# Side-chain swaps in a minibinder against a RuvB winged helix domain protein

The target was a bacterial RuvB C-terminal winged helix domain-containing protein.

Target sequence: MLEIDKKGLDSMDRKIIQAITHKFGGGPVGLKTLAMVVSEEPDTIEEVYEPYLIREGLINRTPKGRIATTLLYEYLNETPPPSLQQKLGF

Starting minibinder sequence: SDEDRAARRRREIALAKARLGLRKLRRGESAPDVDRRKARRFIARAREIYEENGREAAEEIGDIAHEALRYAPKDGPGRRYLKKAYRWVRRQLE

Computed backbone of the complex, before any changes:
Amino acid sequence: MLEIDKKGLDSMDRKIIQAITHKFGGGPVGLKTLAMVVSEEPDTIEEVYEPYLIREGLINRTPKGRIATTLLYEYLNETPPPSLQQKLGF
Amino acid sequence: SDEDRAARRRREIALAKARLGLRKLRRGESAPDVDRRKARRFIARAREIYEENGREAAEEIGDIAHEALRYAPKDGPGRRYLKKAYRWVRRQLE
């Protein structure tokens, strides 16, 4: 089921998006904190994985860190937390 | 298709890792044992990409390996594995 992924996400892609949504309430979360949580080097997260997640509209970089988008919650079939819904203009 | 999309993602990840590894080698960030392990993973990854994605992907990996050889320490264990990757890719393309 999840092994057939519509966006072709890798297992680390999934760890990253799930950390942002489930551990950090959709963000913002800093790169070093995110890297520590998913047990990967910061430059690998930033240079190898994030460009695709940003291009696909699942996360954004802001001055305060990485933040989930409404599309990411739709992809996960989850509802954003109320505070994030207000910031995203629901 | 979903399978095609997953294959493209795996290729993009592998190429991005190869480019990051090259950047680290150019900066002199690798220790000898790290160079060898990274070089072995590079060779294994290049072979996997060739088998999954064909000639075009292998050419890009070969170009990255060739450039990495310009910055690898002489006589370091990573250098020998980069040479193997480059030669292997060249043979596949000929």

All structures and outcomes reported here were predicted by computation, and none was measured.

1. The first variant combined Asp2Ile, Glu12Lys and Lys17Gln in the binder's first helix, and was inferior by the score to the starting sequence, which remained the working design. Ile2 rested against target Asp5 and Lys6, but Lys12 lost the salt bridge to target Arg55. Gln17 stayed on target Val48 without the hydrogen bond to target Tyr49. The two polar losses probably outweighed the added packing.

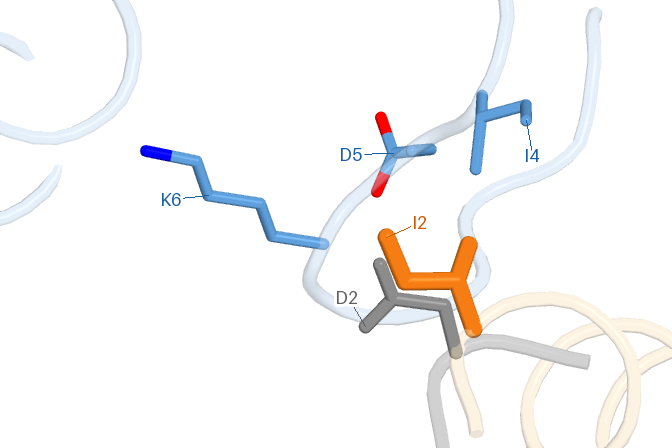
Asp2Ile is shown with the old side chain in gray, the new one in orange, and target Ile4, Asp5 and Lys6 in blue. In every panel, a dashed line is a polar contact in that particular model; the text goes by what most predictions agree on, which may be fewer bonds.

2. Asp2Glu, Arg5Leu and Lys24Ile together gave an inferior score. Leu5 lay against target Lys7 and Gly8 but could not replace arginine's hydrogen bond to the backbone of target Lys6. Further along helix 1, Ile24 gave up salt bridges to target Glu41 and Asp43, an acidic pair that presumably suited lysine better.

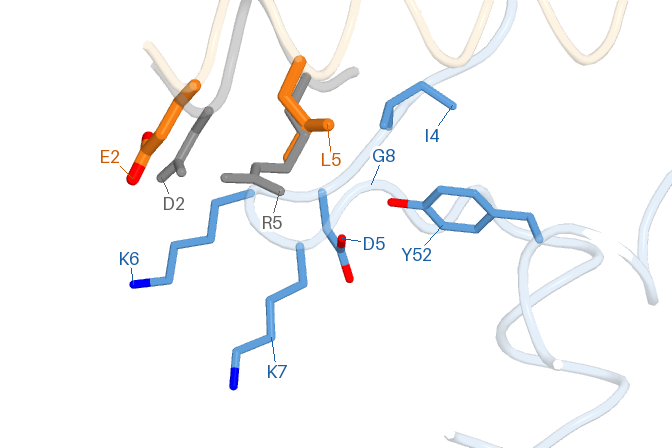
Arg5Leu and Asp2Glu appear beside target Ile4 through Gly8 and Tyr52.

3. With Asp2Asn, Ile13Leu and Lys17Asp, the binder was far inferior by the score. It could not be placed reliably on the target, so its new contacts were unknown. Ile13 had rested on target Asp10 and Tyr49, and Lys17 on target Val48 and Tyr49; a changed shape and a reversed charge may have disturbed this patch.

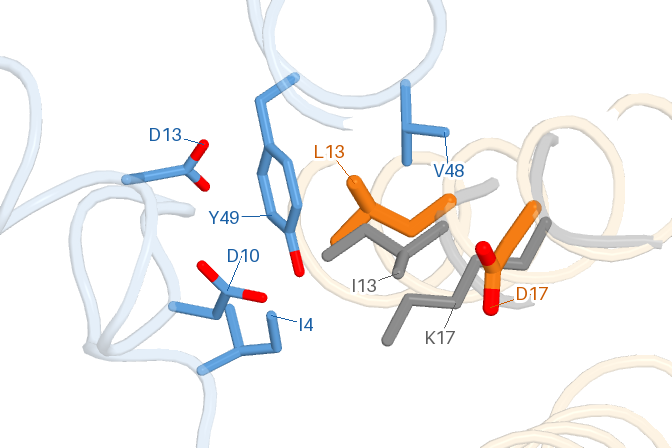
Ile13Leu and Lys17Asp are drawn with target Asp10, Asp13, Val48 and Tyr49.

4. The helix 2 swaps Phe42Tyr and Tyr50Leu proved superior by the score, and both entered the working design. Neither position held a lasting contact with the target before or after. Elsewhere, binder Pro32 settled against target Glu41, binder His66 formed a hydrogen bond to target Glu40, and binder Glu29 approached the like charge of target Asp43. The swaps may have acted indirectly, by adjusting how the helices sat together.

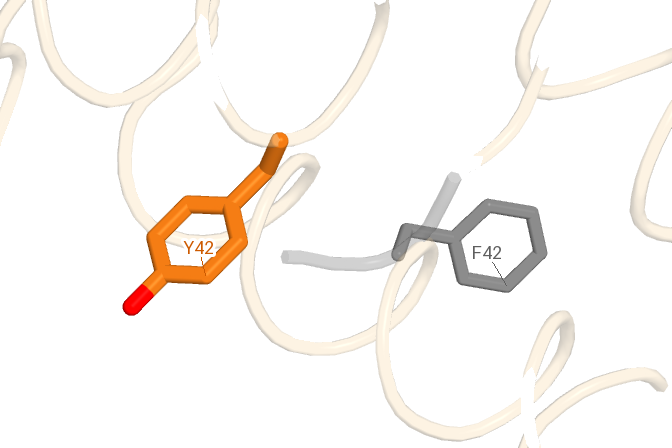
Phe42Tyr is shown with the earlier binder overlaid on the variant's pose and no target residue near enough to draw.

5. The score judged His66Phe, Arg91Glu and Glu94Gln jointly inferior to the new working design. In helix 3, His66 had touched target Glu40 and Thr44, hydrogen bonding to the former, whereas Phe66 held neither. Binder Pro32 also left target Glu41. Positions 91 and 94 had no stable contact with the target, so any effect of theirs was probably indirect.

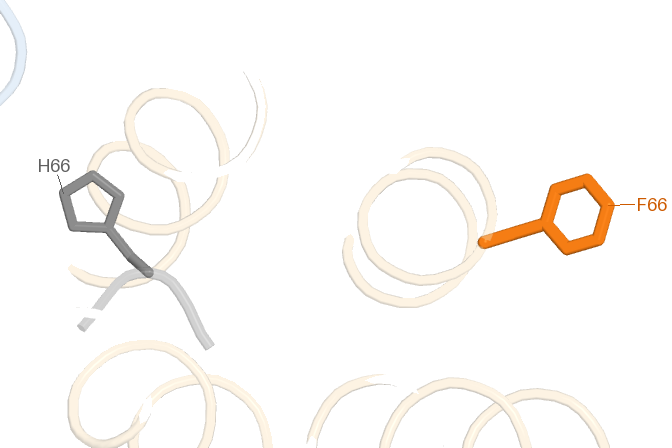
His66Phe is shown with the earlier binder superposed on the variant's pose, with no target residue in drawing range.

6. A variant carrying Ile49Ala, His66Phe and Ala85Arg was far superior by the score and became the working design. This time Phe66 lay against target Thr44, although the hydrogen bond to target Glu40 was again absent. Binder positions 49 and 85, in helices 2 and 4, stayed off the interface. Since His66Phe had also appeared in an inferior variant, it could not be credited alone, and the contacts did not explain so large a gain.

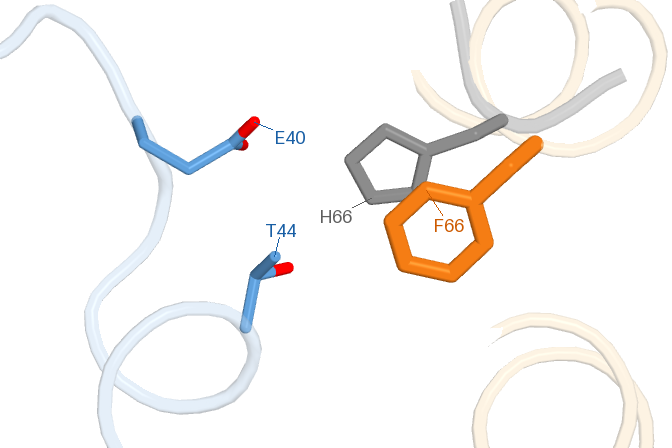
His66Phe is seen next to target Glu40 and Thr44.

7. Ala6Arg, Glu29Arg and Glu94Gln made the binder far inferior by the score. Arg6 only grazed target Gly8, as alanine had. Arg29 removed the like-charge pairing with target Asp43 but formed no salt bridge in its place, and binder Pro32 and Arg70 both lost hold of target Glu41. Those losses may have cost more than relieving the repulsion saved.

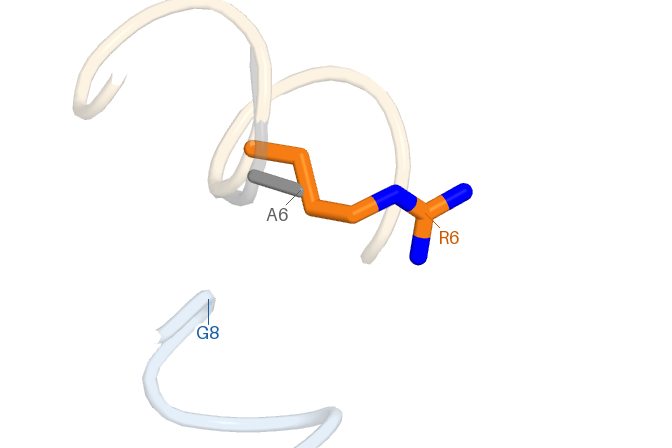
Ala6Arg is drawn alongside target Gly8.

8. The combination of Ile13Thr, Pro32Gly and Arg70Thr was inferior by a wide margin. The smaller, polar Thr13 merely brushed target Asp10, Val48 and Tyr49. Gly32 no longer met target Glu41, and Thr70 lost arginine's salt bridges to target Glu40 and Glu41. With three sites stripped of contacts at once, their shares of the decline could not be separated.

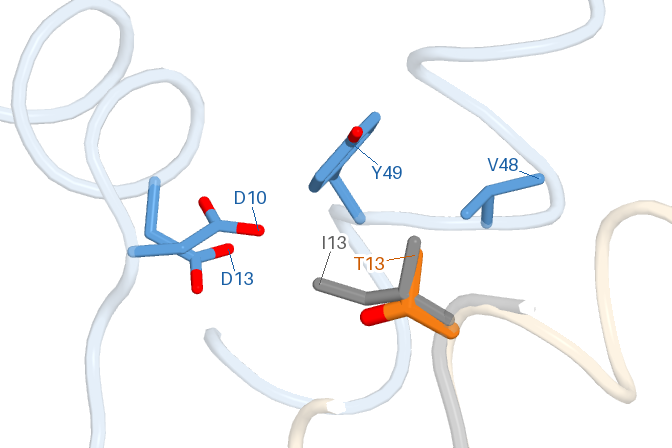
Ile13Thr appears among target Asp10, Asp13, Val48 and Tyr49.

9. Introducing Arg5Gln, Ala6Lys and Pro32Thr produced an inferior score. Binder Lys6 gained packing against target Gly8, and Thr32 added a hydrogen bond to target Glu41. Gln5, however, only skimmed the target loop from Lys6 to Gly8, which suggested that arginine's backbone hydrogen bond and packing there were worth more than these additions.

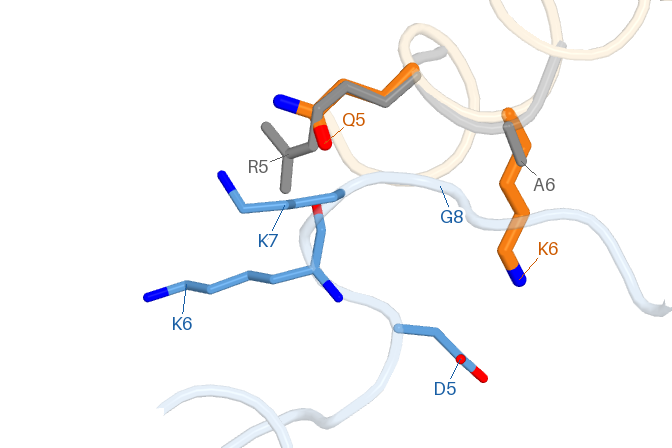
Arg5Gln and Ala6Lys are shown with target Asp5 through Gly8.

10. Glu12Asp, Ile13Lys and Glu29Asn yielded a variant far inferior by the score. Asp12 kept the negative charge but, being one carbon shorter, scarcely reached target Arg55. Lys13 formed a salt bridge with target Asp10, while Asn29 made no lasting contact and binder Arg5 came away from target Lys6 and Lys7. The new ion pair apparently could not make up for the contacts lost.

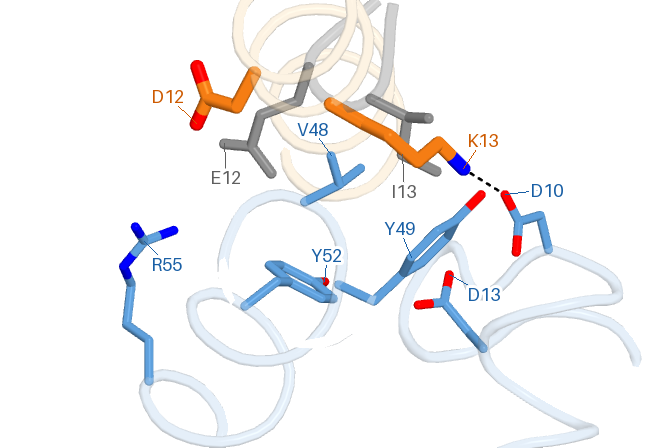
Ile13Lys and Glu12Asp are drawn with target Asp10, Val48, Tyr49 and Arg55.

11. When Ala6Arg, Ala14Leu and Leu20Ile were combined, the score was markedly inferior. Arg6 and Leu14 reached target Ile4 and Leu2, respectively, and position 20 moved from target Asp43 to Thr44 and Glu47. Binder Arg5 and Arg9 both lost their hydrogen bonds to the target backbone, so the extra packing may have come at the expense of the seating of helix 1.

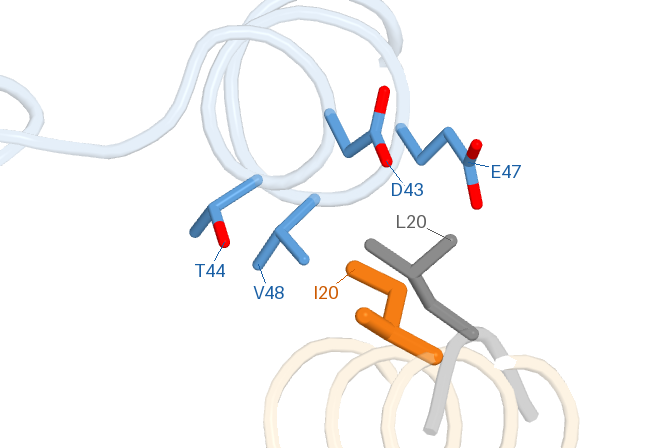
Leu20Ile is seen beside target Asp43, Thr44, Glu47 and Val48.

12. The pair Arg23Tyr and Phe66Gln was far inferior by the score. Uncharged Tyr23 could not keep the salt bridge to target Glu47, and Gln66 did not reproduce phenylalanine's packing against target Thr44. Binder Pro32 and Arg70 also parted from target Glu41 and Glu40, respectively, consistent with a wider loosening along this acidic stretch.

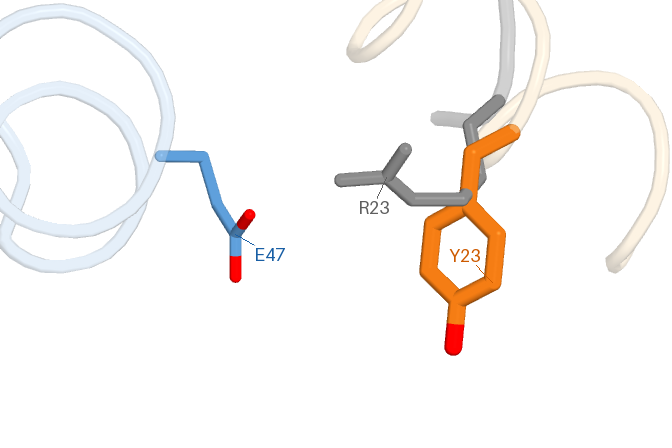
Arg23Tyr is shown with target Glu47.

13. Swaps Arg9Lys and Glu29Ala left the score greatly inferior. Lys9 retained the salt bridge to target Asp13 and the contact with target Tyr52, but its backbone hydrogen bond moved from target Tyr49 to Gly8. Ala29 held no contact, the binder shifted, and its Ile13, Pro32 and Phe66 each lost packing. Charge alone may have been insufficient at position 9, although that swap was not tested separately.

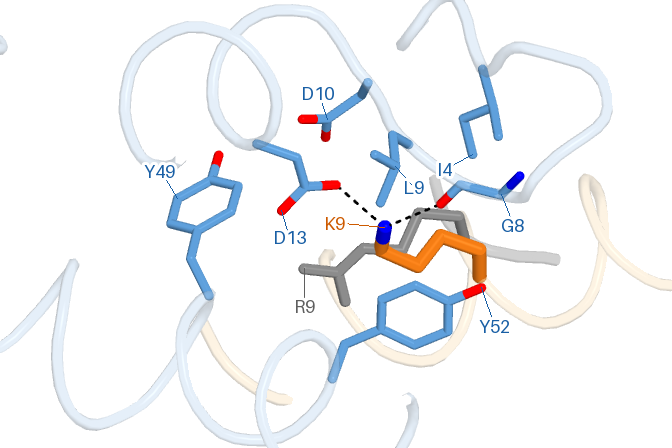
Arg9Lys appears with target Ile4, Gly8, Asp13, Tyr49 and Tyr52.

14. By the score, the variant with Asp2His, Glu12Val and Arg70Tyr was far inferior. His2 leaned on target Asp5 and Lys6, but Val12 lost the salt bridge to target Arg55, and Tyr70 those to target Glu40 and Glu41. As in the first variant, closer packing at position 2 seemed a poor exchange for paired charges.

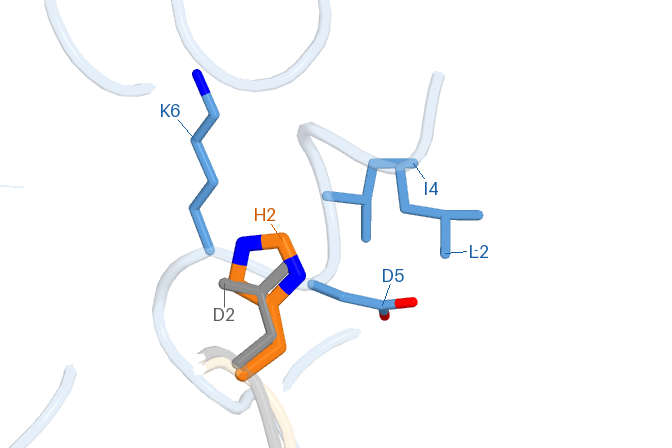
Asp2His is drawn near target Leu2, Ile4, Asp5 and Lys6.

15. Arg5Leu, Glu12Ala and Leu20Ala resulted in a much inferior score. The prediction gave no dependable placement from which to read new contacts. The original residues had engaged target Lys6 and Lys7, Arg55, and Asp43, respectively, so helix 1 had plausibly lost supports along much of its length.

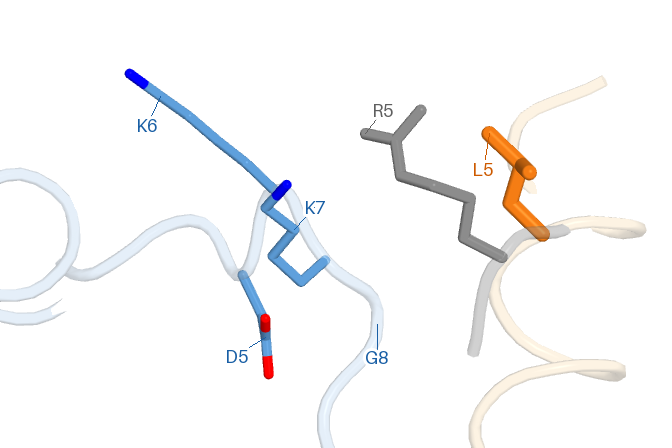
Arg5Leu is shown by target Asp5 through Gly8, with the variant overlaid on the earlier design's pose.

16. The binder bearing Ala7Glu, Ala68Gln and Tyr71Arg was far inferior by the score. None of these positions engaged the target steadily in either form, yet binder Pro32, Phe66 and Arg70 lost contacts with target Glu41, Thr44 and Glu40, respectively. The swaps at 68 and 71 might have displaced helix 3, but the contacts did not establish a cause.

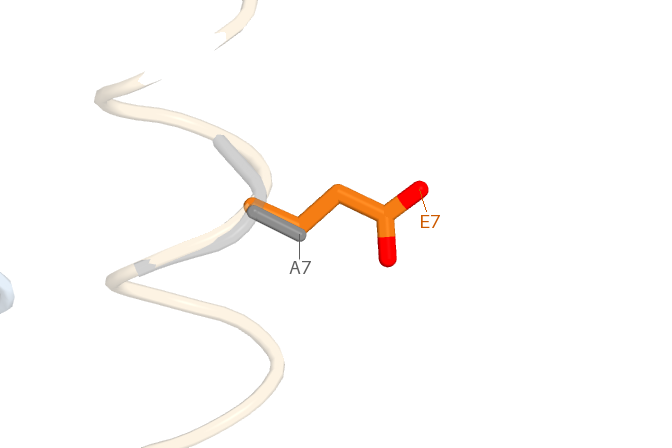
Ala7Glu is pictured with no target residue close enough to include.

17. Pairing Arg5Thr with Arg9Lys gave a far inferior score. Thr5 lost arginine's hold on target Lys6 and Lys7, and Lys9 again bonded to the backbone of target Gly8 in place of Tyr49. The binder shifted and its Ile13 left target Asp10, as in variant 13. This recurrence suggested that the branched guanidinium group of Arg9 helped set the pose.

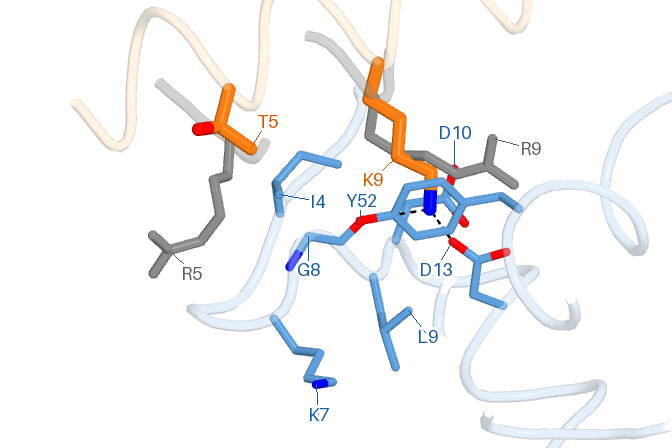
Arg9Lys and Arg5Thr are seen with target Ile4, Lys7, Gly8, Asp13 and Tyr52.

18. Ile13Phe together with Pro32Glu was greatly inferior by the score. No trustworthy arrangement of the complex emerged. The aromatic ring may have been too bulky for isoleucine's place against target Asp10 and Tyr49, and Glu32 may have been repelled by target Glu41, on which proline had rested.

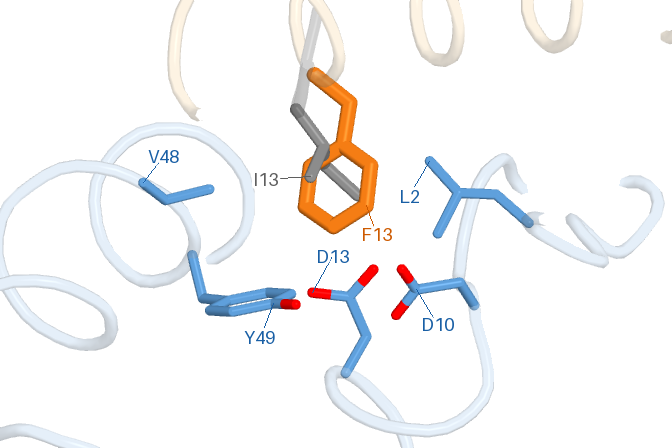
Ile13Phe is drawn with target Leu2, Asp10, Asp13, Val48 and Tyr49.

19. With Arg5Lys and Lys24Glu, the score was far inferior to that of the working design. Lys5 left target Lys6 and Lys7 for a salt bridge with target Glu56. Glu24 replaced the bridges to target Glu41 and Asp43 with a negative charge beside the latter, a probable source of repulsion. Binder Arg9 also lost its bond to the backbone of target Tyr49.

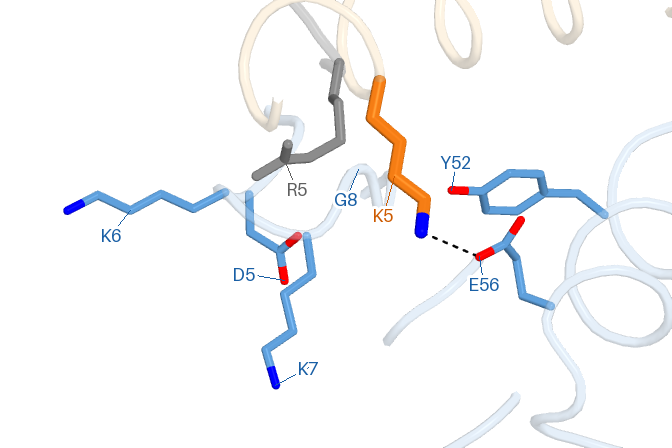
Arg5Lys appears with target Asp5 through Gly8, Tyr52 and Glu56.

The best design overall was variant 6, which carried Phe42Tyr, Ile49Ala, Tyr50Leu, His66Phe and Ala85Arg. It was far superior to the start by the score, and its interface was predicted with confidence.

Final sequence: SDEDRAARRRREIALAKARLGLRKLRRGESAPDVDRRKARRYIARAREALEENGREAAEEIGDIAFEALRYAPKDGPGRRYLKKRYRWVRRQLE

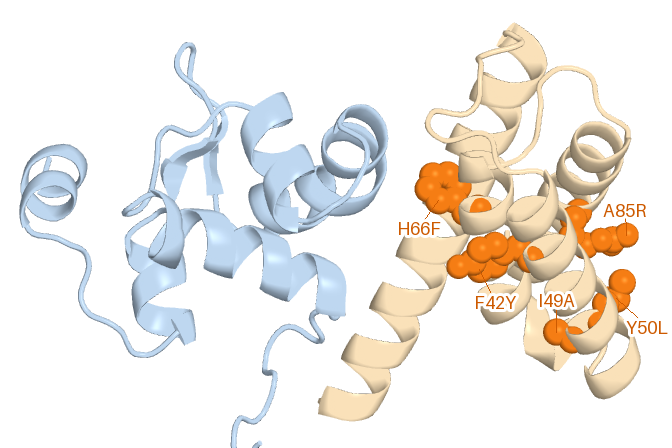
The whole final complex is shown with the target in pale blue, the binder in pale orange, and side chains that differ from the start as orange spheres.

The predictions favored an interface carried by helix 1 with its original side chains, although every variant combined swaps and individual roles remained inferences. Arginines at binder positions 5 and 9 bonded to the backbone of target Lys6 and Tyr49, and Arg9 also paired with target Asp13. Position 12 suited an acid long enough to reach target Arg55. Binder Ile13, Ala16 and Lys17 supplied aliphatic packing around target Val48 and Tyr49, with a hydrogen bond from the lysine, and Leu20 lay against target Asp43. Positive side chains at binder positions 23, 24 and 70 matched the target's acidic Glu40, Glu41, Asp43 and Glu47, supported by nonpolar packing from binder Pro32 and Phe66.

The predictions disfavored variants that neutralized or reversed these paired charges, put lysine at binder position 5 or 9, or replaced Ile13. Added packing near the target's N-terminus never offset such changes. Gains in predicted binding came with helix 1 left intact and the swaps made in the other helices, mostly at positions away from the target.